Q: The target is a bacterial DUF411 domain-containing protein: MGWVNHLKDAGFTVNTTDVPSVTPIKTENGVPERVSSCHTATVDGYVIEGHVPAEDIKRMLNERPDITGIAVPGMPVGSPGMEGPNPQEFPVISFDDDGELAVYNVHKP

The starting binder is an antibody Fv with heavy and light chains: VH: QVQLVQSGAEVKKPGASVKVSCKASGYISLLDFVHWVRQAPGQGLEWMGYIFPLTDLTKYNEKFKGKATMTSDTSASTAYMELSSLRSDDTAVYYCARDHLLRPGMHYWGQGTTVTVSS VL: DIVMTQSPSTLSASVGDRVTITCKASQSVKKHLAWYQQKPGKAPKLLISDASKLQSGVPSRFSGSGSGTEFTLTISSLQPDDFATYFCQQYLSDPLTFGQGTKLEIK

Here is the predicted structure of the unmutated complex.
């Protein structure tokens, strides 16, 4: 069901690759350890870490900010693909080539 | 301003366990990490790990995996660290410290909790 | 693990002196470097983050510089209150690591 279906429902074409470890992929793509999550994706040269809502990906692709990517740290309940009881507020965090972080968006339940 | 108050000093025998608390008061950011740092007598600072209370994500220094367990109780604004199977070389001051995801650096520190393990 | 090595281990200086403490990382930490001050029996206090960003309430006589593998903390005019041990700390990658400390003694 998950995050991939959320992206497909929002109009993305998603290709998935299963690997023994995502750690080399995160390092190669410059994902800071503090915002690390369960999976790493790329789109148009941007890195997407974790259960990022499609609306934030679309915003990023439209605005083309000078960043490396956006992340949802961990797997917070209420993020796309992590639906469940008592959904929580969660952040979307941007990161750049220097590992500088900023709030990109905050999602309230 | 955030203030961190840790539980009091502990004296333990080898093989016992201890649970140190770290209660936060004041403005507490959604984006704060709670780190645990130890300092053995006459020694420097050693990072043990953190918990991110927003997501319950924990990260341990490999040296302390199996030794330390970090938890949080967001409703009580309190983080905990439990040390198991205590040995005499676990004698140290244990600090909690809060770091903000967007402003790195441990900005707020507890007063420290001395754990003494008598051999 | 990224090893942080400070020099000197002990530094003696007089009030009014300019002092410099050096921190070297075993691999690049970019600008993800903090400096802490610790007085006996007290918790550490953050002085500088991002290699050079002075924290609120820290006297302007403190400054930090460097990037990559080499960093310095400078006190431009040493005051009696500056007697302490100083630690650098990298936060680029886990495990976070501290330097071994530099004890600053006031003559």
């Amino acid at each position: 069901m998950g995050w991939v279906n959320h992206l497909k429902d929002a109009g993305f074409t998603v290709n998935t690759t299963d690997v023994p470890s995502v750690t080399p992929i995160k390092t190669e793509n410059g994902v800071p350890e503090r915002v690390s999550s369960c999976h790493t994706a790329t789109v148009d040269g941007y890195v997407i870490e974790g259960h990022v809502p499609a609306e934030d990906i679309k915003r990023m692709l439209n605005e083309r900010p000078d960043i490396t990517g956006i992340a949802v740290p961990g797997m917070p309940v209420g993020s796309p693909g992590m639906e469940g009881p008592n959904p929580q507020e969660f952040p979307v965090i941007s990161f750049d080539d220097d590992g500088e972080l900023a709030v990109y968006n905050v999602h309230k339940p | 301003q955030v203030q961190l108050v840790q539980s009091g000093a502990e004296v333990k025998k080898p093989g016992a366990s201890v649970k140190v608390s770290c209660k936060a008061s004041g403005y507490i950011s959604l984006l704060d990490f709670v780190h645990w740092v130890r300092q053995a007598p006459g020694q420097g600072l050693e990072w043990m790990g953190y918990i991110f209370p927003l997501t319950d994500l924990t990260k341990y220094n490999e040296k302390f995996k199996g030794k330390a367990t970090m938890t949080s109780d967001t409703s009580a604004s309190t983080a905990y660290m439990e040390l198991s199977s205590l040995r005499s070389d676990d004698t140290a001051v244990y600090y909690c410290a809060r770091d903000h995801l967007l402003r790195p650096g441990m900005h707020y520190w507890g007063q420290g909790t001395t754990v003494t393990v008598s051999s | 693990d990224i090893v942080m090595t400070q020099s000197p281990s002990t530094l003696s200086a007089s009030v009014g002196d300019r002092v410099t403490i050096t921190c070297k990382a075993s691999q690049s930490v970019k600008k993800h470097l903090a400096w802490y001050q610790q007085k006996p029996g007290k918790a550490p206090k953050l002085l500088i983050s991002d290699a050079s960003k002075l924290q609120s309430g820290v006297p302007s006589r403190f400054s930090g510089s460097g990037s990559g593998t080499e960093f310095t903390l400078t006190i431009s005019s040493l005051q009696p209150d500056d007697f302490a041990t100083y630690f650098c700390q990298q936060y680029l990658s886990d495990p976070l690591t501290f330097g071994q400390g530099t004890k600053l003694e006031i003559k």

Where do they meet?

A: The site spans strands and loops. Heavy L30, L31 and L54 lie against target E89 and P91, while heavy L101 and L102 cover a hydrophobic patch including target I93, L101 and V103. Target R34 meets heavy F33 and forms a salt bridge with heavy D99. Numbering is sequential along each chain, with no antibody scheme. All structures and binding effects here are predictions, not experimental findings.

Q: What does heavy L30→K do?

A: It ranks better and becomes the working design. In CDR-H1, leucine merely rests against target E89, whereas lysine forms a salt bridge with it. Heavy H100 and P104 also gain contacts with target R34. An acidic neighbor plausibly suits lysine more than a greasy side chain.

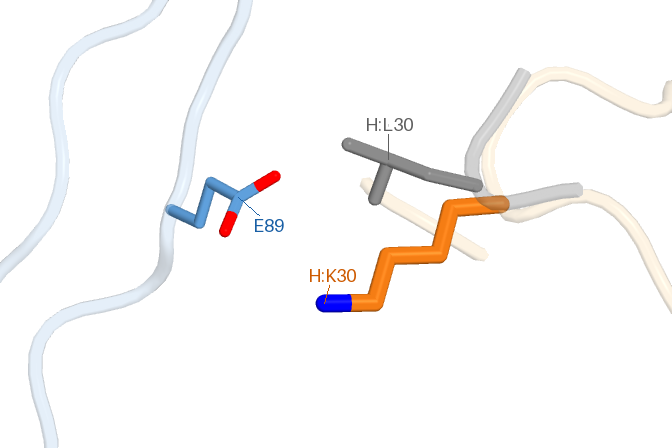
Heavy L30→K beside target E89, with the old side chain gray, the new one orange and target residues blue. These views use one predicted model apiece and draw its polar contacts as dashes; only those that persist from model to model count as bonds in the text.

Q: How about heavy D99→E/L101→F?

A: That candidate ranks far worse and is dropped. These CDR-H3 residues originally pair with target R34 and pack against target I93 and L101, respectively. After the swaps, the binder cannot be placed reliably. Larger side chains may crowd the site, but neither swap can be blamed alone.

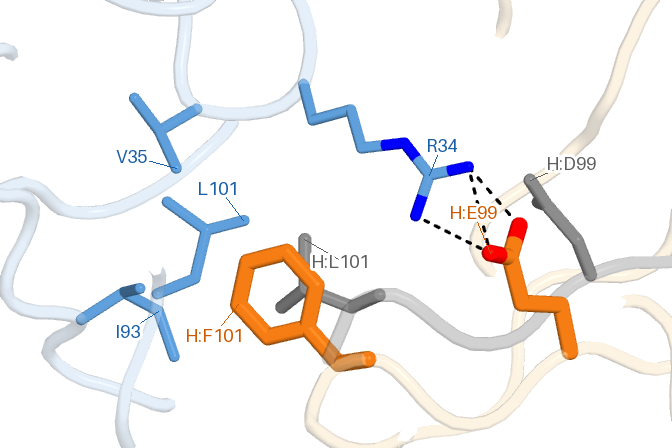
Heavy D99→E/L101→F with target R34, V35, I93 and L101.

Q: And light K30→P?

A: The ranking is about the same, so lysine stays. Proline gives up a hydrogen bond from CDR-L1 to the backbone of target D97, suggesting that bond is dispensable.

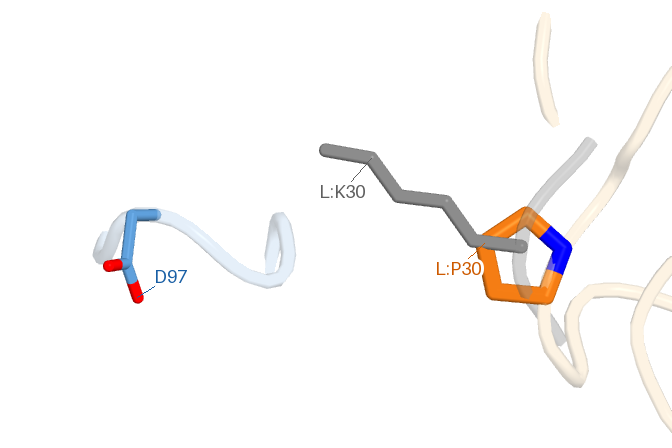
Light K30→P beside target D97.

Q: What happens with light K31→E?

A: It ranks about level and is not kept. Neither side chain at this CDR-L1 position consistently reaches the target, which may be why reversing the charge matters so little.

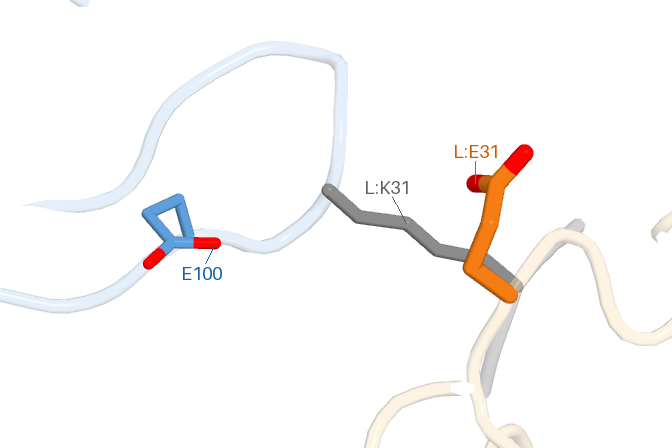
Light K31→E with target E100.

Q: What about heavy P104→G/light D94→N?

A: There is no clear change, and the working design stands. Glycine in CDR-H3 only grazes target R34, where proline packed. Asparagine in CDR-L3 stays against target E33 without the like charge. Heavy Y50 and L101 gain hydrogen bonds, but heavy L54 and H100 lose theirs, and the heavy D99 salt bridge goes. Gains and losses may cancel.

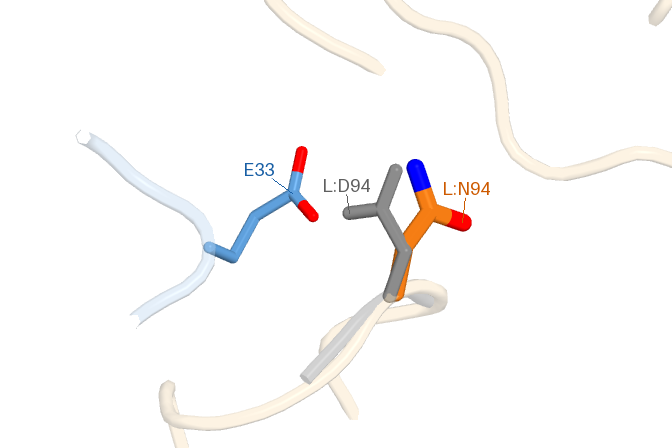
Light D94→N beside target E33, with the old binder laid onto the new pose.

Q: How does heavy L57→S/L102→V fare?

A: This candidate ranks better, and both swaps carry forward. Serine in CDR-H2 loses leucine's contact with target G74. Valine in CDR-H3 keeps target L101, A102 and V103 and adds I93, although heavy H100 and L101 shed some contact. The compact valine may fit the hydrophobic patch more neatly, but this pair alone cannot assign credit.

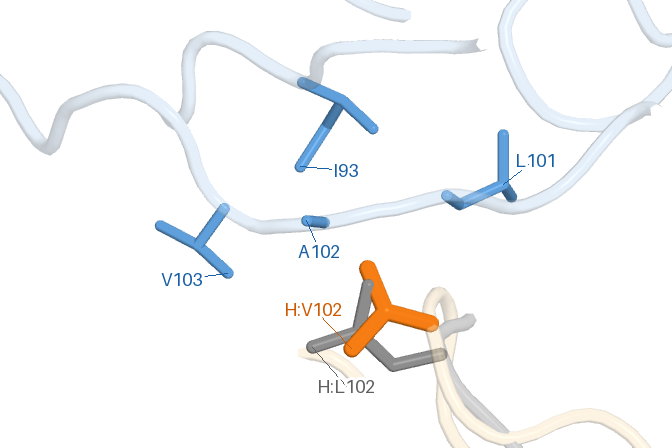
Heavy L102→V among target I93, L101, A102 and V103.

Q: What comes of heavy K30→G?

A: It ranks about the same, and lysine remains. The salt bridge to target E89 disappears and heavy P104 leaves target R34, while heavy T55 settles against target P73 and G74. The earlier gain may therefore owe more to removing leucine than to pairing charges.

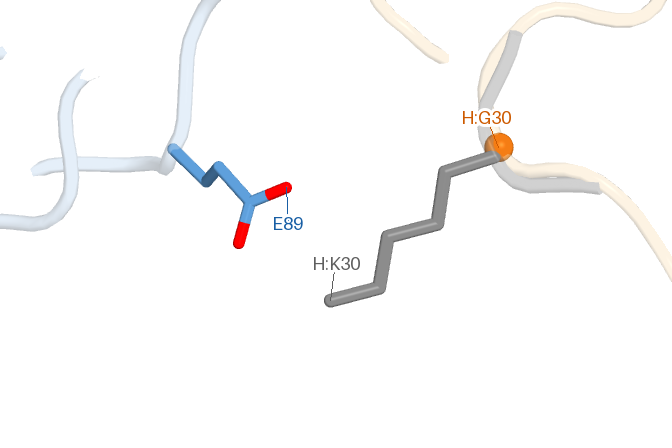
Heavy K30→G beside target E89.

Q: And heavy F33→L?

A: Leucine ranks better and joins the working design. It only brushes target R34, where the CDR-H1 phenylalanine packed. Among other shifts, heavy F52 gains target P91 and heavy L54 moves from target P91 to E89. A smaller residue may let the loops reseat, though the contacts offer no clear explanation.

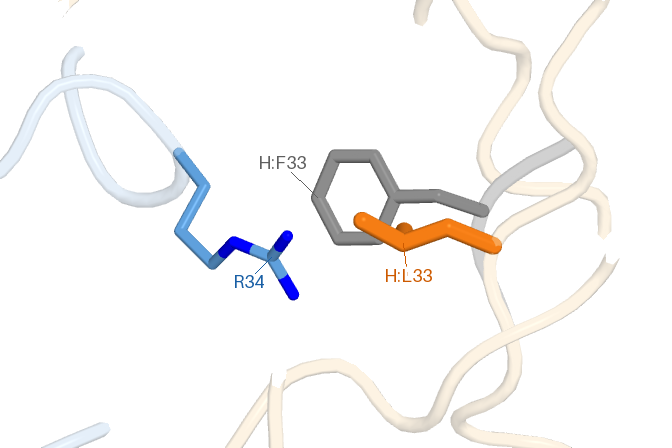
Heavy F33→L beside target R34.

Q: What does heavy L54→N do?

A: It ranks worse, so leucine stays. This CDR-H2 swap trades packing against target E89 for a hydrogen bond to its backbone. Heavy F52 loses target P91, and heavy T55 loses its backbone bond to target Q88. The new bond probably fails to repay those losses and the cost of shedding water.

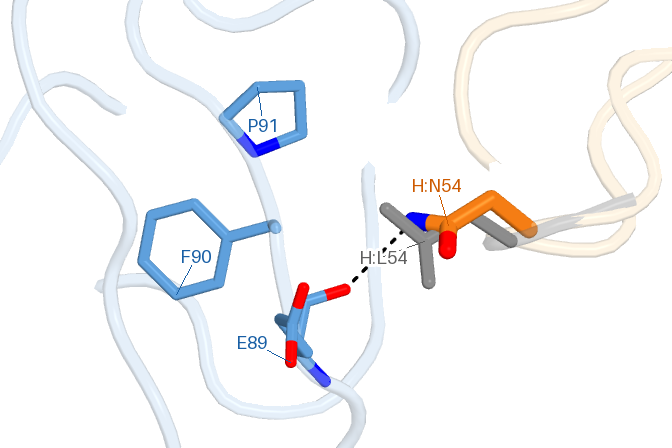
Heavy L54→N with target E89, F90 and P91.

Q: How about heavy K30→L at this point?

A: The candidate ranks worse and is set aside. Leucine hardly reaches target E89, so the salt bridge goes, along with lysine's proximity to positive target K108. Heavy F52 again loses target P91, and heavy T55 its bond to target Q88. Since glycine is tolerated, the likelier problem is hydrophobic bulk in a charged spot.

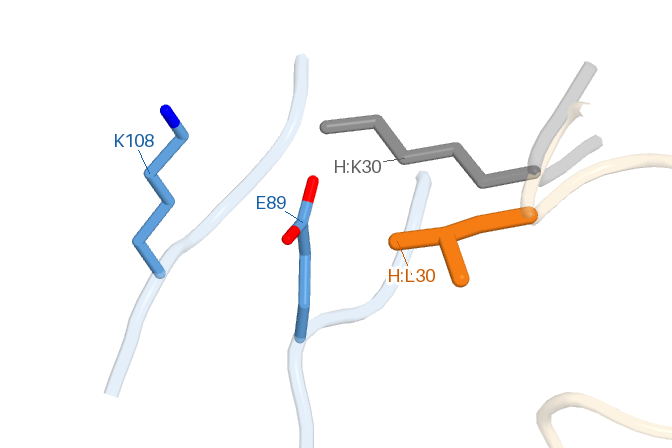
Heavy K30→L with target E89 and K108.

Q: What about light L92→Y?

A: The ranking holds about steady, and the swap is left out. Leucine in CDR-L3 just skims target E33, and tyrosine finds no lasting contact, so this position seems peripheral.

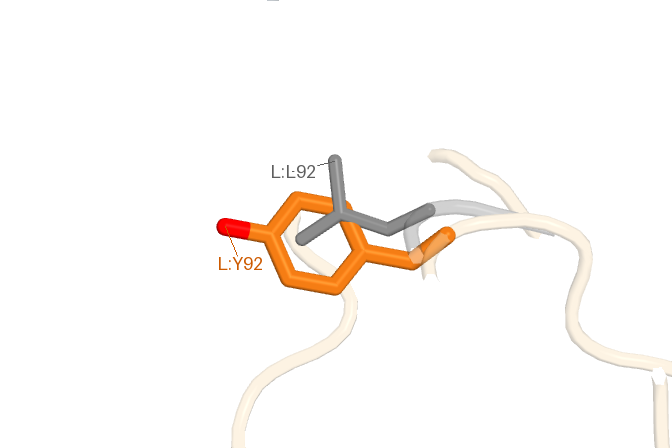
Light L92→Y, with no target residue near enough to draw.

Q: And light H32→Y?

A: It comes out about even, so histidine stays. Both rings hydrogen-bond from CDR-L1 to the backbone of target D98, while packing shifts from target G99 to D98. Tyrosine appears to do the same job, and added packing by heavy L33 and T55 brings no evident benefit.

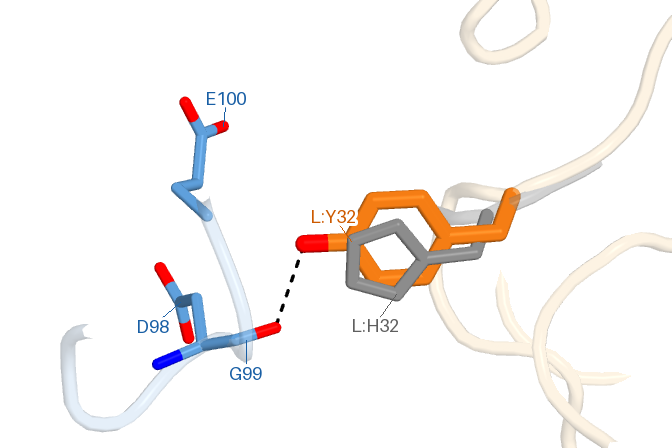
Light H32→Y with target D98, G99 and E100.

Q: How does heavy K30→S/T55→I rank?

A: About the same, and neither swap is kept. Serine gives up the salt bridge to target E89. Isoleucine in CDR-H2 retains target P76 and adds P73, but loses the backbone bond to target Q88. The effects could be small or offsetting.

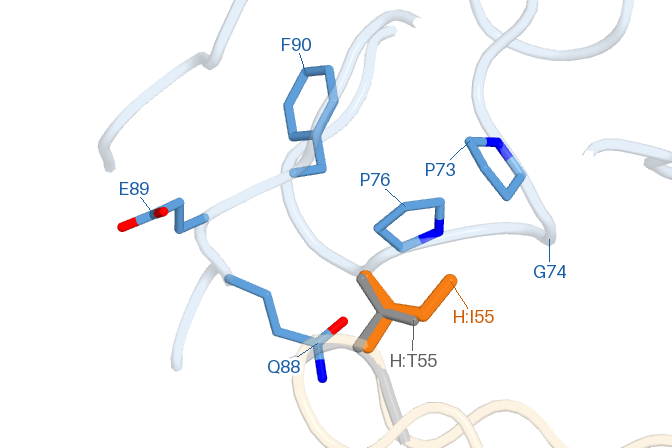
Heavy T55→I with nearby target residues including P73, P76 and Q88.

Q: What about heavy T55→V alone?

A: That also ranks level, leaving threonine in place. Valine replaces a hydroxyl with a methyl, keeps target P76 and adds F90, while the bond to target Q88 goes. Heavy F52 gains target P73. Extra packing may balance the lost bond.

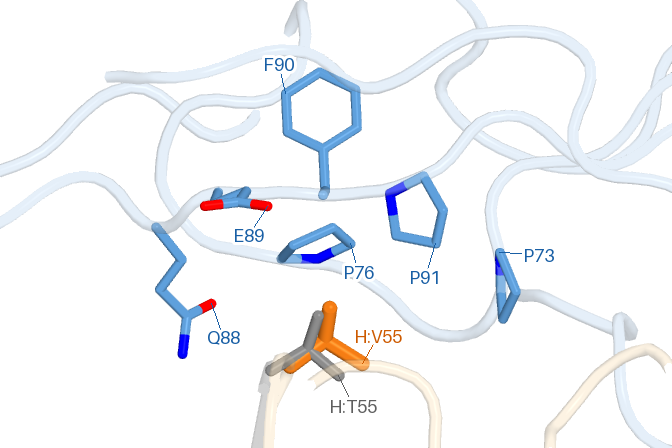
Heavy T55→V with target residues including P76, Q88 and F90.

Q: What happens with heavy S57→L?

A: Restoring leucine ranks better and carries forward. Serine has no stable partner, whereas leucine reaches target P73 and G74, a surface that plausibly suits a nonpolar side chain. Heavy L33 and T55 also gain packing. This suggests heavy V102 drove the earlier paired gain, though the background now differs.

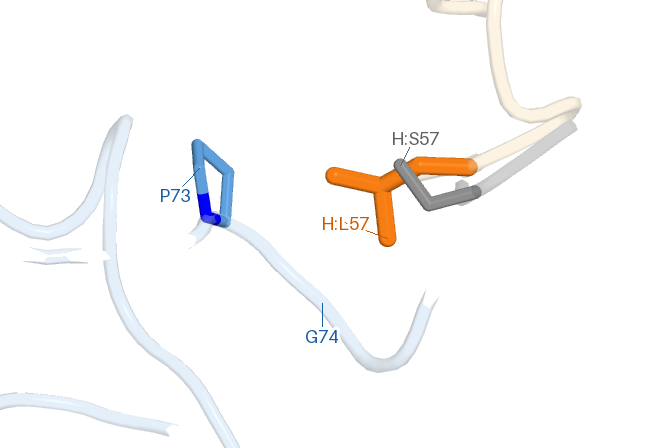
Heavy S57→L beside target P73 and G74.

Q: And light L96→E?

A: There is little difference in rank, so it is not adopted. Glutamate in CDR-L3 forms a salt bridge with target R34, where leucine made no regular contact. That arginine already pairs with heavy D99, so another acid may add little.

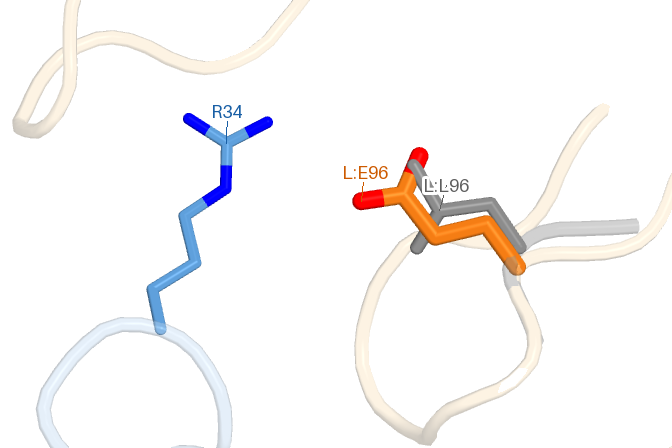
Light L96→E beside target R34.

Q: How does heavy L33→Q fare?

A: Glutamine ranks worse, and leucine stays. Packing against target R34 becomes a hydrogen bond, and heavy L101 stops packing there too. Arginine has a long hydrocarbon stem, which may favor nonpolar company here.

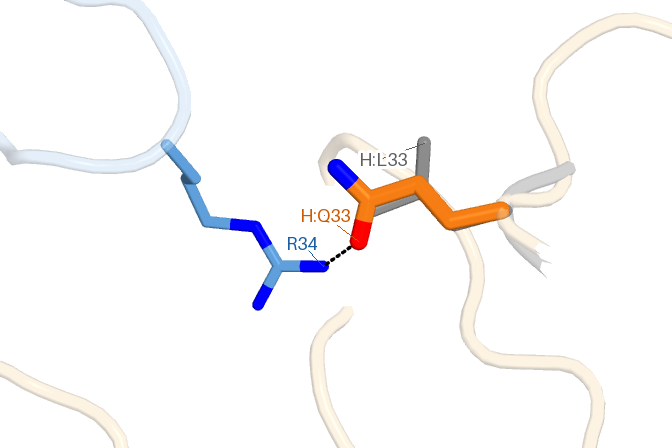
Heavy L33→Q beside target R34.

Q: Which design ranks best overall?

A: The one carrying heavy L30→K/F33→L/L102→V. It ranks far better than the start, with a confidently predicted interface: VH: QVQLVQSGAEVKKPGASVKVSCKASGYISKLDLVHWVRQAPGQGLEWMGYIFPLTDLTKYNEKFKGKATMTSDTSASTAYMELSSLRSDDTAVYYCARDHLVRPGMHYWGQGTTVTVSS VL: DIVMTQSPSTLSASVGDRVTITCKASQSVKKHLAWYQQKPGKAPKLLISDASKLQSGVPSRFSGSGSGTEFTLTISSLQPDDFATYFCQQYLSDPLTFGQGTKLEIK

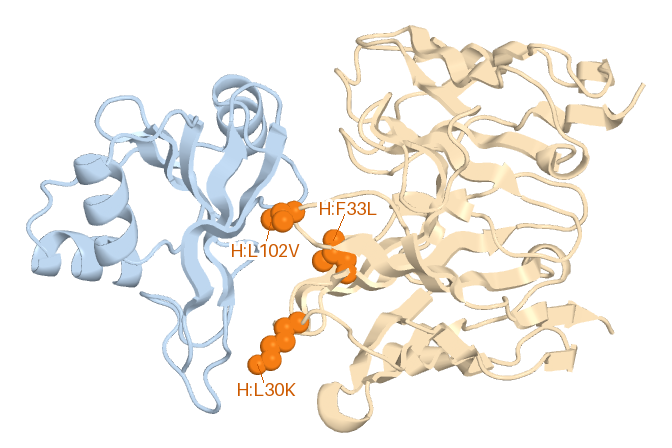
The final complex, with the target pale blue, the binder pale orange and side chains that differ from the start as orange spheres.

Q: What does this target want from a binder?

A: The predictions favor an interface carried mainly by modestly sized hydrophobic residues on the heavy chain: V102 on the patch around target I93 and V103, L57 on target P73 and G74, and L54 against target E89. Heavy L31 and F52 cover target P91.

At target R34, they favor leucine at heavy 33 over phenylalanine or glutamine, alongside the heavy D99 salt bridge and heavy L101 packing. Heavy 30 suits lysine and tolerates glycine, while the light-chain swaps tried make little difference.

For predicted binding, avoid leucine at heavy 30, the polar replacements tried at heavy 33, 54 and 57, and enlarging heavy 99 and 101 together. A new hydrogen bond or salt bridge alone is no reason to expect tighter binding.